User: The target is an S8 family serine peptidase from Enterobacteriaceae, or possibly one domain of it.

Target sequence: MKIITLFMIFFLTSCTTHNEQKTYENTERVIVTYSEGSKSIILADASRAGLPVVYEMNNMNIVVLSIPEKNVEQVIKRLESLDGVLGVQKDRKEVSLQ

Starting minibinder: SEFDKFLDGLSEEELRILVSRALRILEKAENENEAAGGALSPAVEMRVRMAEKIFRKYREVLAKQQ

Modelled complex:
């Protein structure tokens, strides 16, 4: 019972007021194709950078990440440098409304 | 198969374009699978299989360039 009480205290301390602003970045989705055995390196990098994982397609060695629009080029270059990353491309279908 | 031969004839850039389309196919199939309770029609299953082949071919092409 003490563990549950401690957990409830942590839950209650998350009360912060944040306004969503138009200037907060939109995100880009990026498709990362990796060599067999390299998924953990990519996920560790995404976790450190706070990048959400949108999809994991393990049988195809693809992971799709959500990246802030302002950072996307820098993050792409970093991802391309990771061991076992074969290719990185933007998934920009939604931006191209034709 | 003929589809495999078609993919064998594409450049990396052409495959990259198809990869984006293949992702749309898989997203659509995932949404339909959730709505249908885990059952997909044969036509949807065939499109998913084609999308998977596109991803695998692209990965193979990229791996050979490393």
């Amino acid at each position: 019972m003490k563990i549950i009480t401690l957990f409830m205290i942590f839950f209650l301390t998350s009360c912060t007021t944040h306004n969503e602003q138009k200037t907060y970045e939109n995100t880009e989705r990026v498709i990362v194709t990796y060599s067999e055995g390299s998924k953990s390196i990519i996920l560790a990098d995404a976790s450190r950078a706070g990048l959400p994982v949108v999809y994991e397609m393990n049988n195809m060695n693809i992971v799709v990440l959500s990246i802030p629009e302002k950072n996307v080029e820098q993050v792409i270059k970093r991802l391309e440098s990771l061991d076992g990353v074969l290719g990185v491309q933007k998934d920009r279908k939604e931006v191209s409304l034709q | 198969s003929e589809f495999d031969k078609f993919l064998d004839g594409l450049s990396e850039e052409e495959l990259r374009i198809l990869v984006s389309r293949a992702l749309r196919i898989l997203e659509k199939a995932e949404n339909e699978n959730e709505a249908a309770g885990g059952a997909l029609s044969p036509a949807v299953e065939m499109r998913v299989r084609m999308a998977e082949k596109i991803f695998r071919k692209y990965r193979e092409v990229l791996a050979k360039q490393q």

Expert: Every structure and outcome here is a computed prediction, and none comes from measurement.

User: Evaluate how N31R affects this binder compared with the starting design, our first reference.

Expert: It probably outperforms the reference. Position 31 is in the binder's second helix, and neither asparagine nor arginine keeps up a contact with the target there, so the contacts don't explain the gain. Arginine generally suits a helix better than asparagine, which might help. N31R is carried forward.

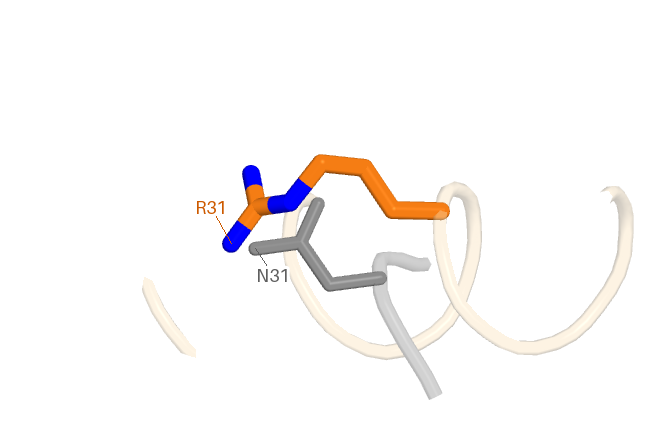
N31R, with no target residue near enough to draw; close-ups show the old side chain in gray, the new one in orange and target residues in blue. Dashes in these pictures mark polar contacts in a single prediction; only those that persist from model to model count as bonds in the text.

User: Would L26I hurt how this binder sticks to the target?

Expert: No, it should help, actually. In the second helix, Ile26 rests against the target's Met57, just as leucine does. The binder's Phe55 now reaches Met57 too, while its Leu23 loses touch with the target's Val64. Isoleucine branches closer to the backbone, and that shape may let the nonpolar side chains settle better around the methionine. L26I joins the reference.

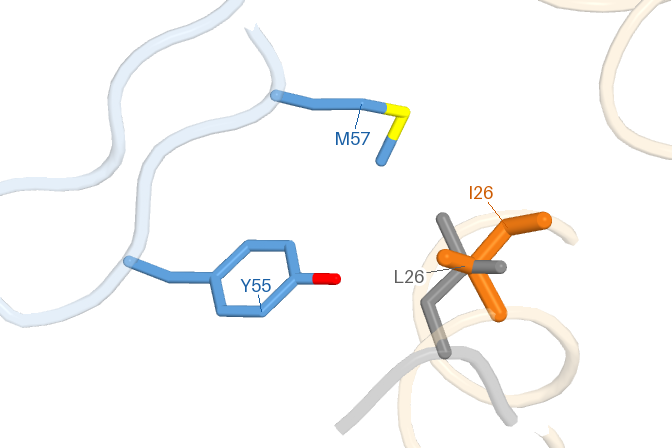
L26I beside the target's Tyr55 and Met57.

User: Would L23I leave the binder binding the target any differently from the reference?

Expert: Yes, it is predicted to bind more weakly. Leu23, in the middle of the second helix, lies against the target's Ile31 and Tyr55, both on strands. Isoleucine keeps only Ile31. The binder's Arg24 also moves away from the like charge of the target's Arg29, but any relief is evidently too small. Leucine's shape seems better at spanning this nonpolar patch, and Leu23 stays.

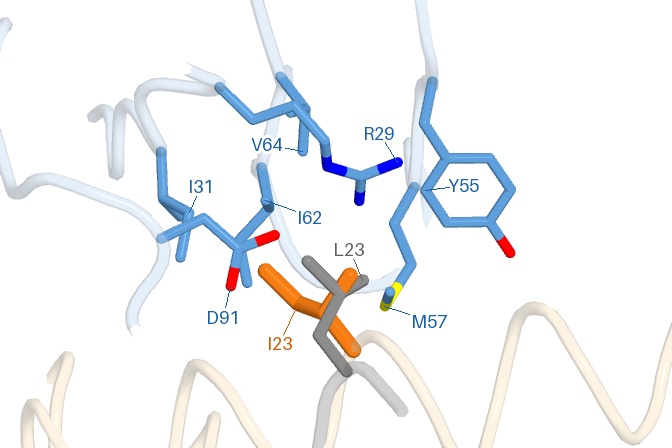
L23I among the target's Arg29, Ile31, Tyr55, Met57, Ile62, Val64 and Asp91.

User: Does K5E strengthen how the binder holds onto the target?

Expert: No, predicted binding stays roughly where it was. This reverses a charge in the first helix, where neither residue has a lasting target contact. Elsewhere the binder's Phe3, Arg47 and Arg56 come to touch the target's Met8, Phe11 and Met60, respectively, with no net benefit. The reference keeps Lys5.

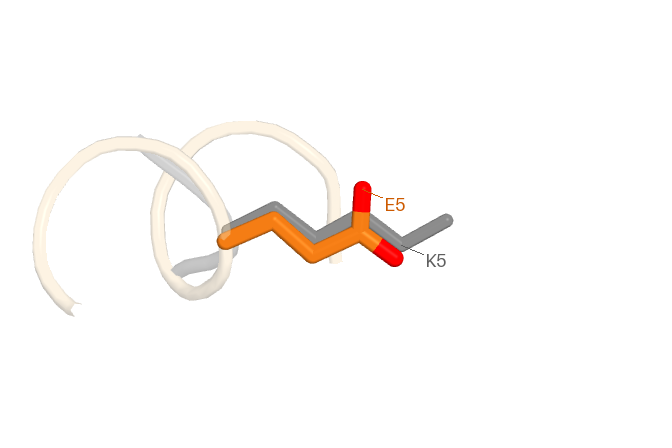
K5E, with the old binder laid onto the new pose and no target residue close enough to draw.

User: State how the R56N substitution alters the interaction between the binder and the target.

Expert: It is expected to leave the interaction essentially unaltered. Arg56, in the third helix, only grazes the target's Met60, and asparagine sits against it more fully. The binder apparently has little need of arginine's length or charge here. The change is not kept.

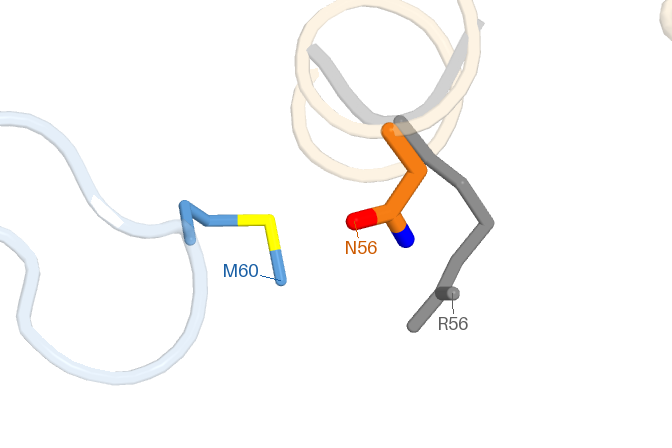
R56N next to the target's Met60.

User: Evaluate how A63E and K64Q together affect this binder compared with the reference.

Expert: The pair probably outperforms the reference. Both lie near the end of the third helix. Ala63 hardly reaches the target's Leu86, whereas Glu63 leans on it, presumably through the nonpolar stem of its side chain. Position 64 has no regular contact before or after.

Other contacts shift as well. The binder's Ser20 moves its hydrogen bond from the target's Asp91 to Gln89, its Tyr58 trades a hydrogen bond to Gln89 for contact with Thr33, and its Arg24 nears the target's Arg92. Neither change can take the credit alone, and both are carried forward.

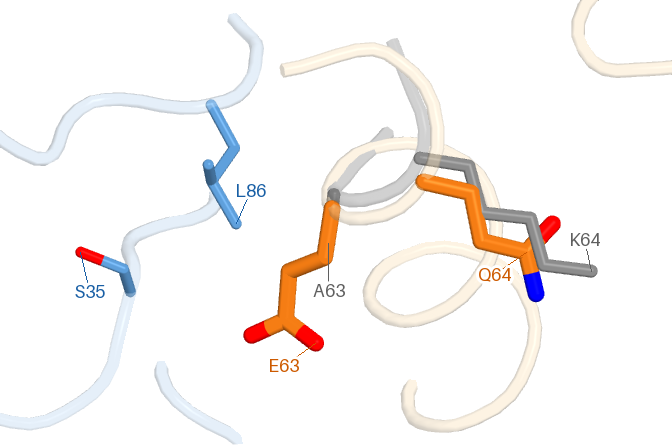
A63E and K64Q, with the target's Ser35 and Leu86.

User: Would S20P hurt how this binder sticks to the target?

Expert: No, it is predicted to help. Ser20, in the second helix, hydrogen-bonds to the target's Gln89. Proline gives that up and sets its ring against the target's Ile31, while the binder's Ile26 loses contact with the target's Tyr55. Proline often disrupts a helix, but here a compact nonpolar contact seems worth more than the hydrogen bond. Pro20 enters the reference.

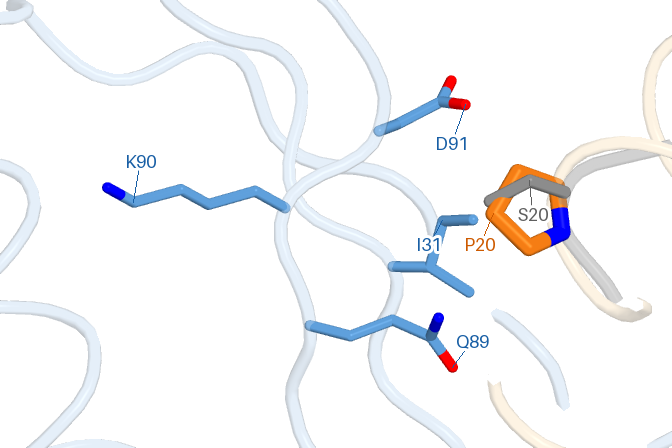
S20P with the target's Ile31, Gln89, Lys90 and Asp91.

User: Would R16D leave the binder binding the target any differently from the reference?

Expert: Yes, far more weakly, by prediction. Arg16, early in the second helix, lies along the target's Gln89, bonds to it through the backbone, and hydrogen-bonds to the backbone of the target's Val88. Aspartate keeps the backbone bond to Gln89 and adds a side-chain one, but loses both the close packing and the link to Val88. A long hydrogen-bond donor seems to suit this strand much better than a short acid. Arg16 stays.

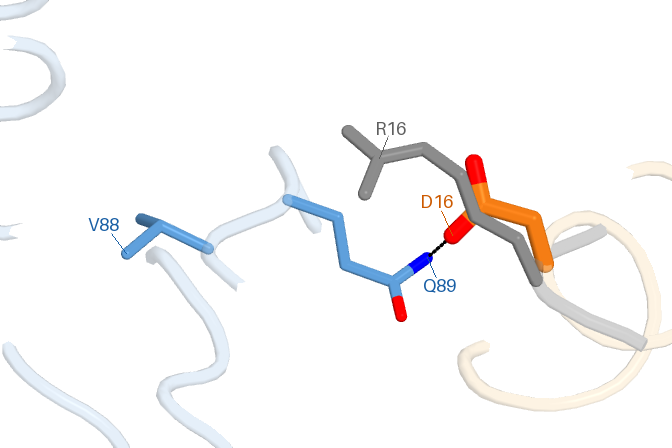
R16D beside the target's Val88 and Gln89.

User: Do F55I and R56K together strengthen how the binder holds onto the target?

Expert: No, predicted binding gets weaker. In the third helix, Phe55 nestles among the target's Met57, Met60 and Ile62, and isoleucine touches the same residues. Arg56 rests on Met60 in this reference, while lysine just brushes it. The binder's Val19 also loses the target's Gln89, and its Arg24 moves away from the target's Arg29. This round alone can't divide the loss between the changes, and neither is kept.

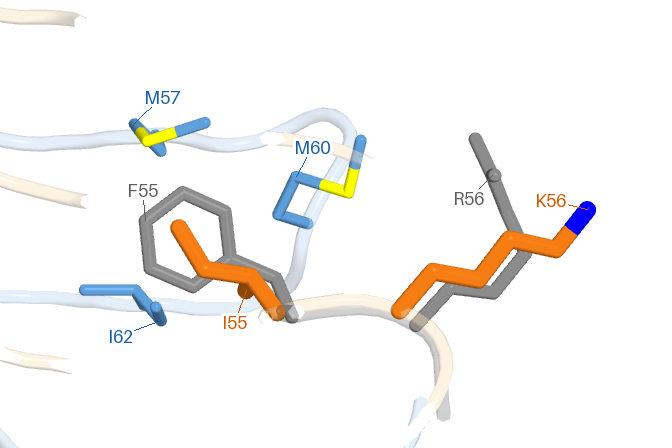
F55I and R56K with the target's Met57, Met60 and Ile62.

User: State how F55I on its own alters the interaction between the binder and the target.

Expert: The predicted interaction is diminished, so F55I is enough to cause a loss without R56K. Ile55 again meets the target's Met57, Met60 and Ile62, and the binder's Val19 and Arg24 shift as before. Having the same partners doesn't guarantee the same fit: a flat aromatic ring probably fills the space between the methionines better than a smaller, branched chain. Phe55 remains.

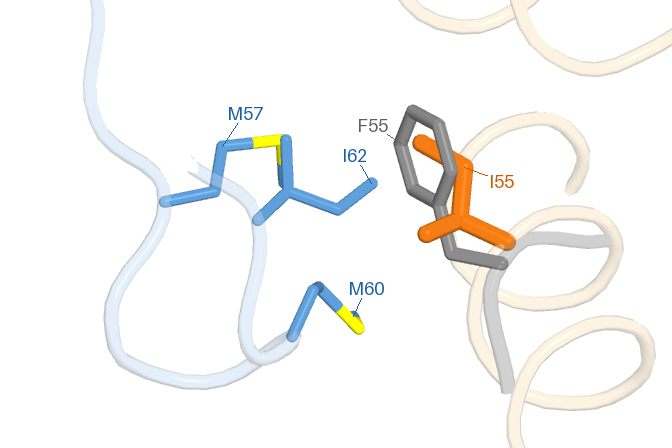
F55I alone among the target's Met57, Met60 and Ile62.

User: Evaluate how E30L affects this binder compared with the reference.

Expert: It probably matches the reference. Glu30, in the second helix, touches the target's Tyr55 and hydrogen-bonds to it, while leucine only skims it. The binder's Glu27 picks up a hydrogen bond to that tyrosine, which may compensate, though its Arg59 loses one to the backbone of the target's Met60. The reference keeps Glu30.

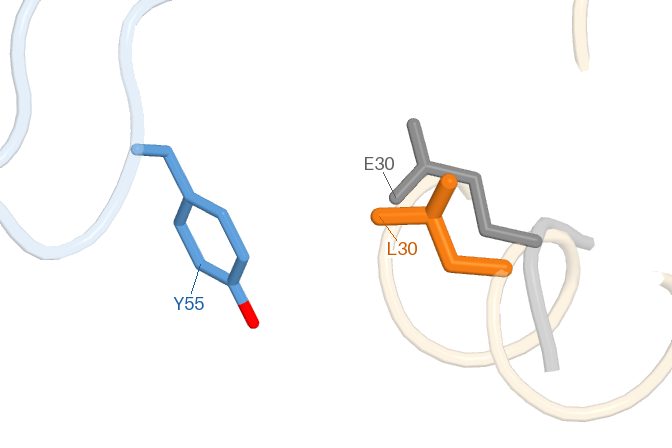
E30L next to the target's Tyr55.

User: Would L23P with R56H hurt how this binder sticks to the target?

Expert: Yes, it's predicted to hurt badly. In the reference, Leu23 covers the target's Ile31 and Tyr55, and Arg56 touches its Met60. The variant has no reliable bound arrangement, so its contacts can't be described. A second proline in the same helix, replacing a central leucine, is the likelier cause, but neither change is tested alone. Both are dropped.

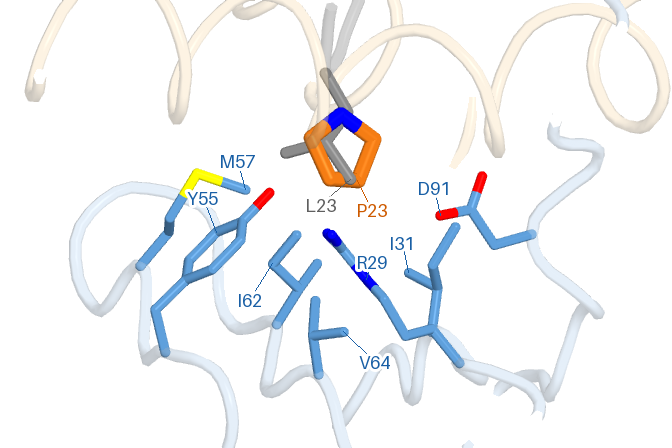
L23P with the target's Arg29, Ile31, Tyr55, Met57, Ile62, Val64 and Asp91.

User: Would P20Y leave the binder binding the target any differently from the reference?

Expert: Yes, it is expected to bind more weakly. Tyrosine leaves the target's Ile31, where Pro20 sits, and lies against Asp91 instead. The binder also loses its hydrogen bonds from Arg16 to the target's Val88 and from Glu30 to the target's Tyr55, along with Val19's contact with Gln89. The large ring may not fit where proline does, nudging the helix out of place. Pro20 stays.

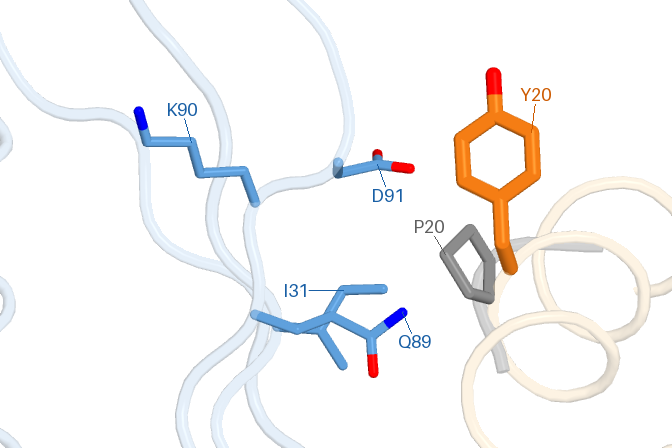
P20Y with the target's Ile31, Gln89, Lys90 and Asp91.

User: Does V19L strengthen how the binder holds onto the target?

Expert: No, modelled binding gets weaker. Val19, in the second helix, touches the target's Ile31 and Gln89, but leucine keeps only Gln89. The binder's Pro20 comes off Ile31 too, and its Arg16 exchanges its backbone-mediated bonds with Val88 and Gln89 for a side-chain bond to Gln89. The extra bulk probably holds the helix away from the strands. Val19 is retained.

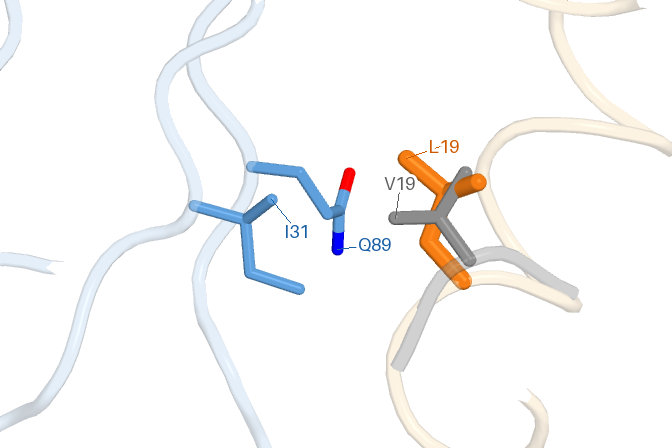
V19L beside the target's Ile31 and Gln89, with the old binder laid onto the new pose.

User: State how E52L and F55W together alter the interaction between the binder and the target.

Expert: The predicted interaction is greatly diminished. In the reference's third helix, Glu52 touches the target's Met60, and Phe55 fits among Met57, Met60 and Ile62. No trustworthy placement emerges for the variant. Tryptophan may be too large for that site, but the effect of Leu52 can't be separated out. Neither change is kept.

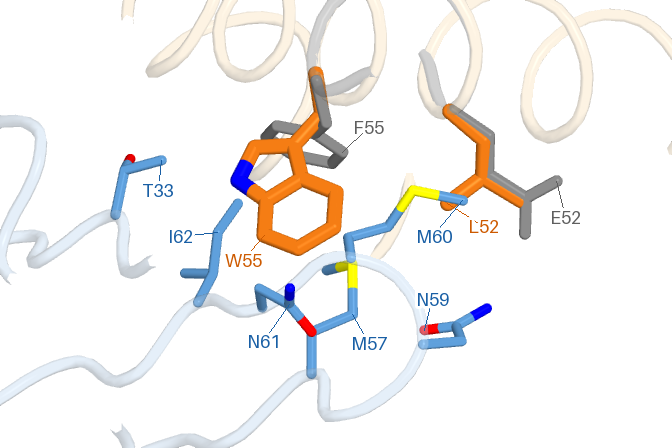
F55W and E52L laid onto the earlier design's pose, with the target's Thr33, Met57, Asn59, Met60, Asn61 and Ile62.

User: Evaluate how E52Y affects this binder compared with the reference.

Expert: It probably matches the reference. Tyrosine keeps glutamate's contact with the target's Met60 and extends to Met57, and the binder's Arg24 comes to rest on the target's Arg92. The added contacts bring no clear gain. Position 52 can evidently do without its charge, which casts more suspicion on Trp55 in the previous round without settling the matter. Glu52 stays.

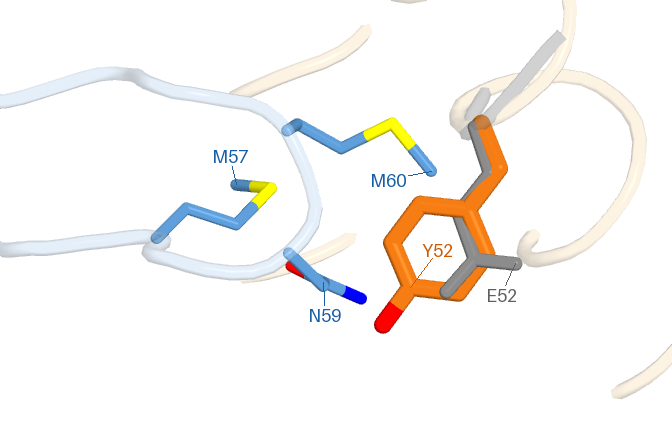
E52Y with the target's Met57, Asn59 and Met60.

User: Would L23K hurt how this binder sticks to the target?

Expert: Yes, it's predicted to hurt a great deal. Lysine keeps leucine's contacts with the target's Ile31 and Tyr55, reaches Val64, and forms a salt bridge with Asp91. However, the binder's Glu27 loses its salt bridge to the target's Arg29, its Arg24 moves away from that arginine, and its Arg59 leaves the target's Thr33. Burying a charge in a nonpolar patch probably costs more than the new salt bridge returns. Leu23 stays.

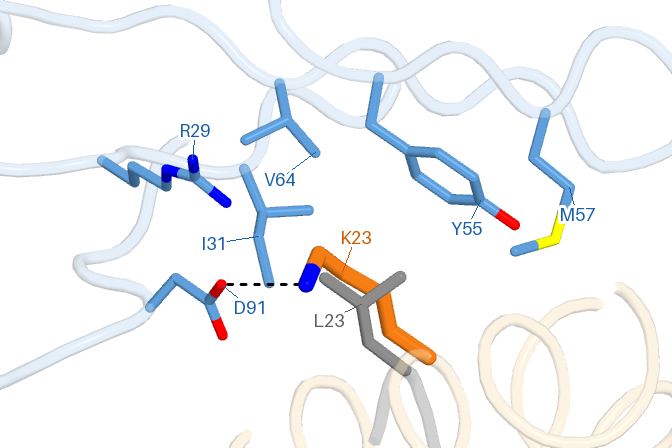
L23K among the target's Arg29, Ile31, Tyr55, Met57, Val64 and Asp91.

User: Which design comes out best, and what does this target want from a binder?

Expert: The best carries S20P, L26I, N31R, A63E and K64Q. It is predicted to bind far better than the starting design, with a confidently modelled interface.

Final sequence: SEFDKFLDGLSEEELRILVPRALRIIEKAERENEAAGGALSPAVEMRVRMAEKIFRKYREVLEQQQ

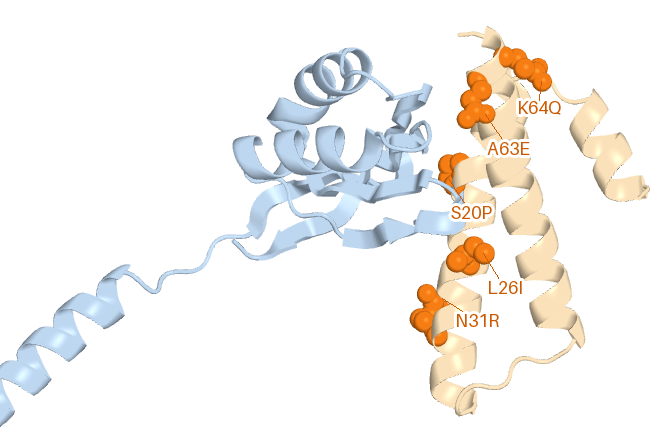
The whole final complex, with the target in pale blue, the binder in pale orange and the side chains that differ from the start as orange spheres.

The predictions favor a closely fitted nonpolar center. On the binder's second helix, that means compact Val19 and Pro20 against the target's Ile31, Leu23 across Ile31 and Tyr55, and Ile26 on Met57. On the third helix, it means the aromatic ring of Phe55 among the target's Met57, Met60 and Ile62.

Around that center, they favor the long donor Arg16 at the target's Val88 and Gln89. The best design also pairs binder Arg24 with target Asp91 and binder Glu27 with target Arg29, and lays binder Arg59, Leu62 and Glu63 over the patch formed by target Thr33 and Leu86, though none of these is tested alone. Binder positions 5, 30, 52 and 56 each tolerate a substitution without gaining from it.

The predictions argue against a short acid at binder position 16, extra bulk at 19 or 20, lysine or isoleucine at 23, and isoleucine at 55. Proline at 23 and tryptophan at 55 are also suspect, although each appears only alongside another change. Overall, they favor side chains that fit the nonpolar surface and preserve their neighbors' contacts over those that simply touch more of the target.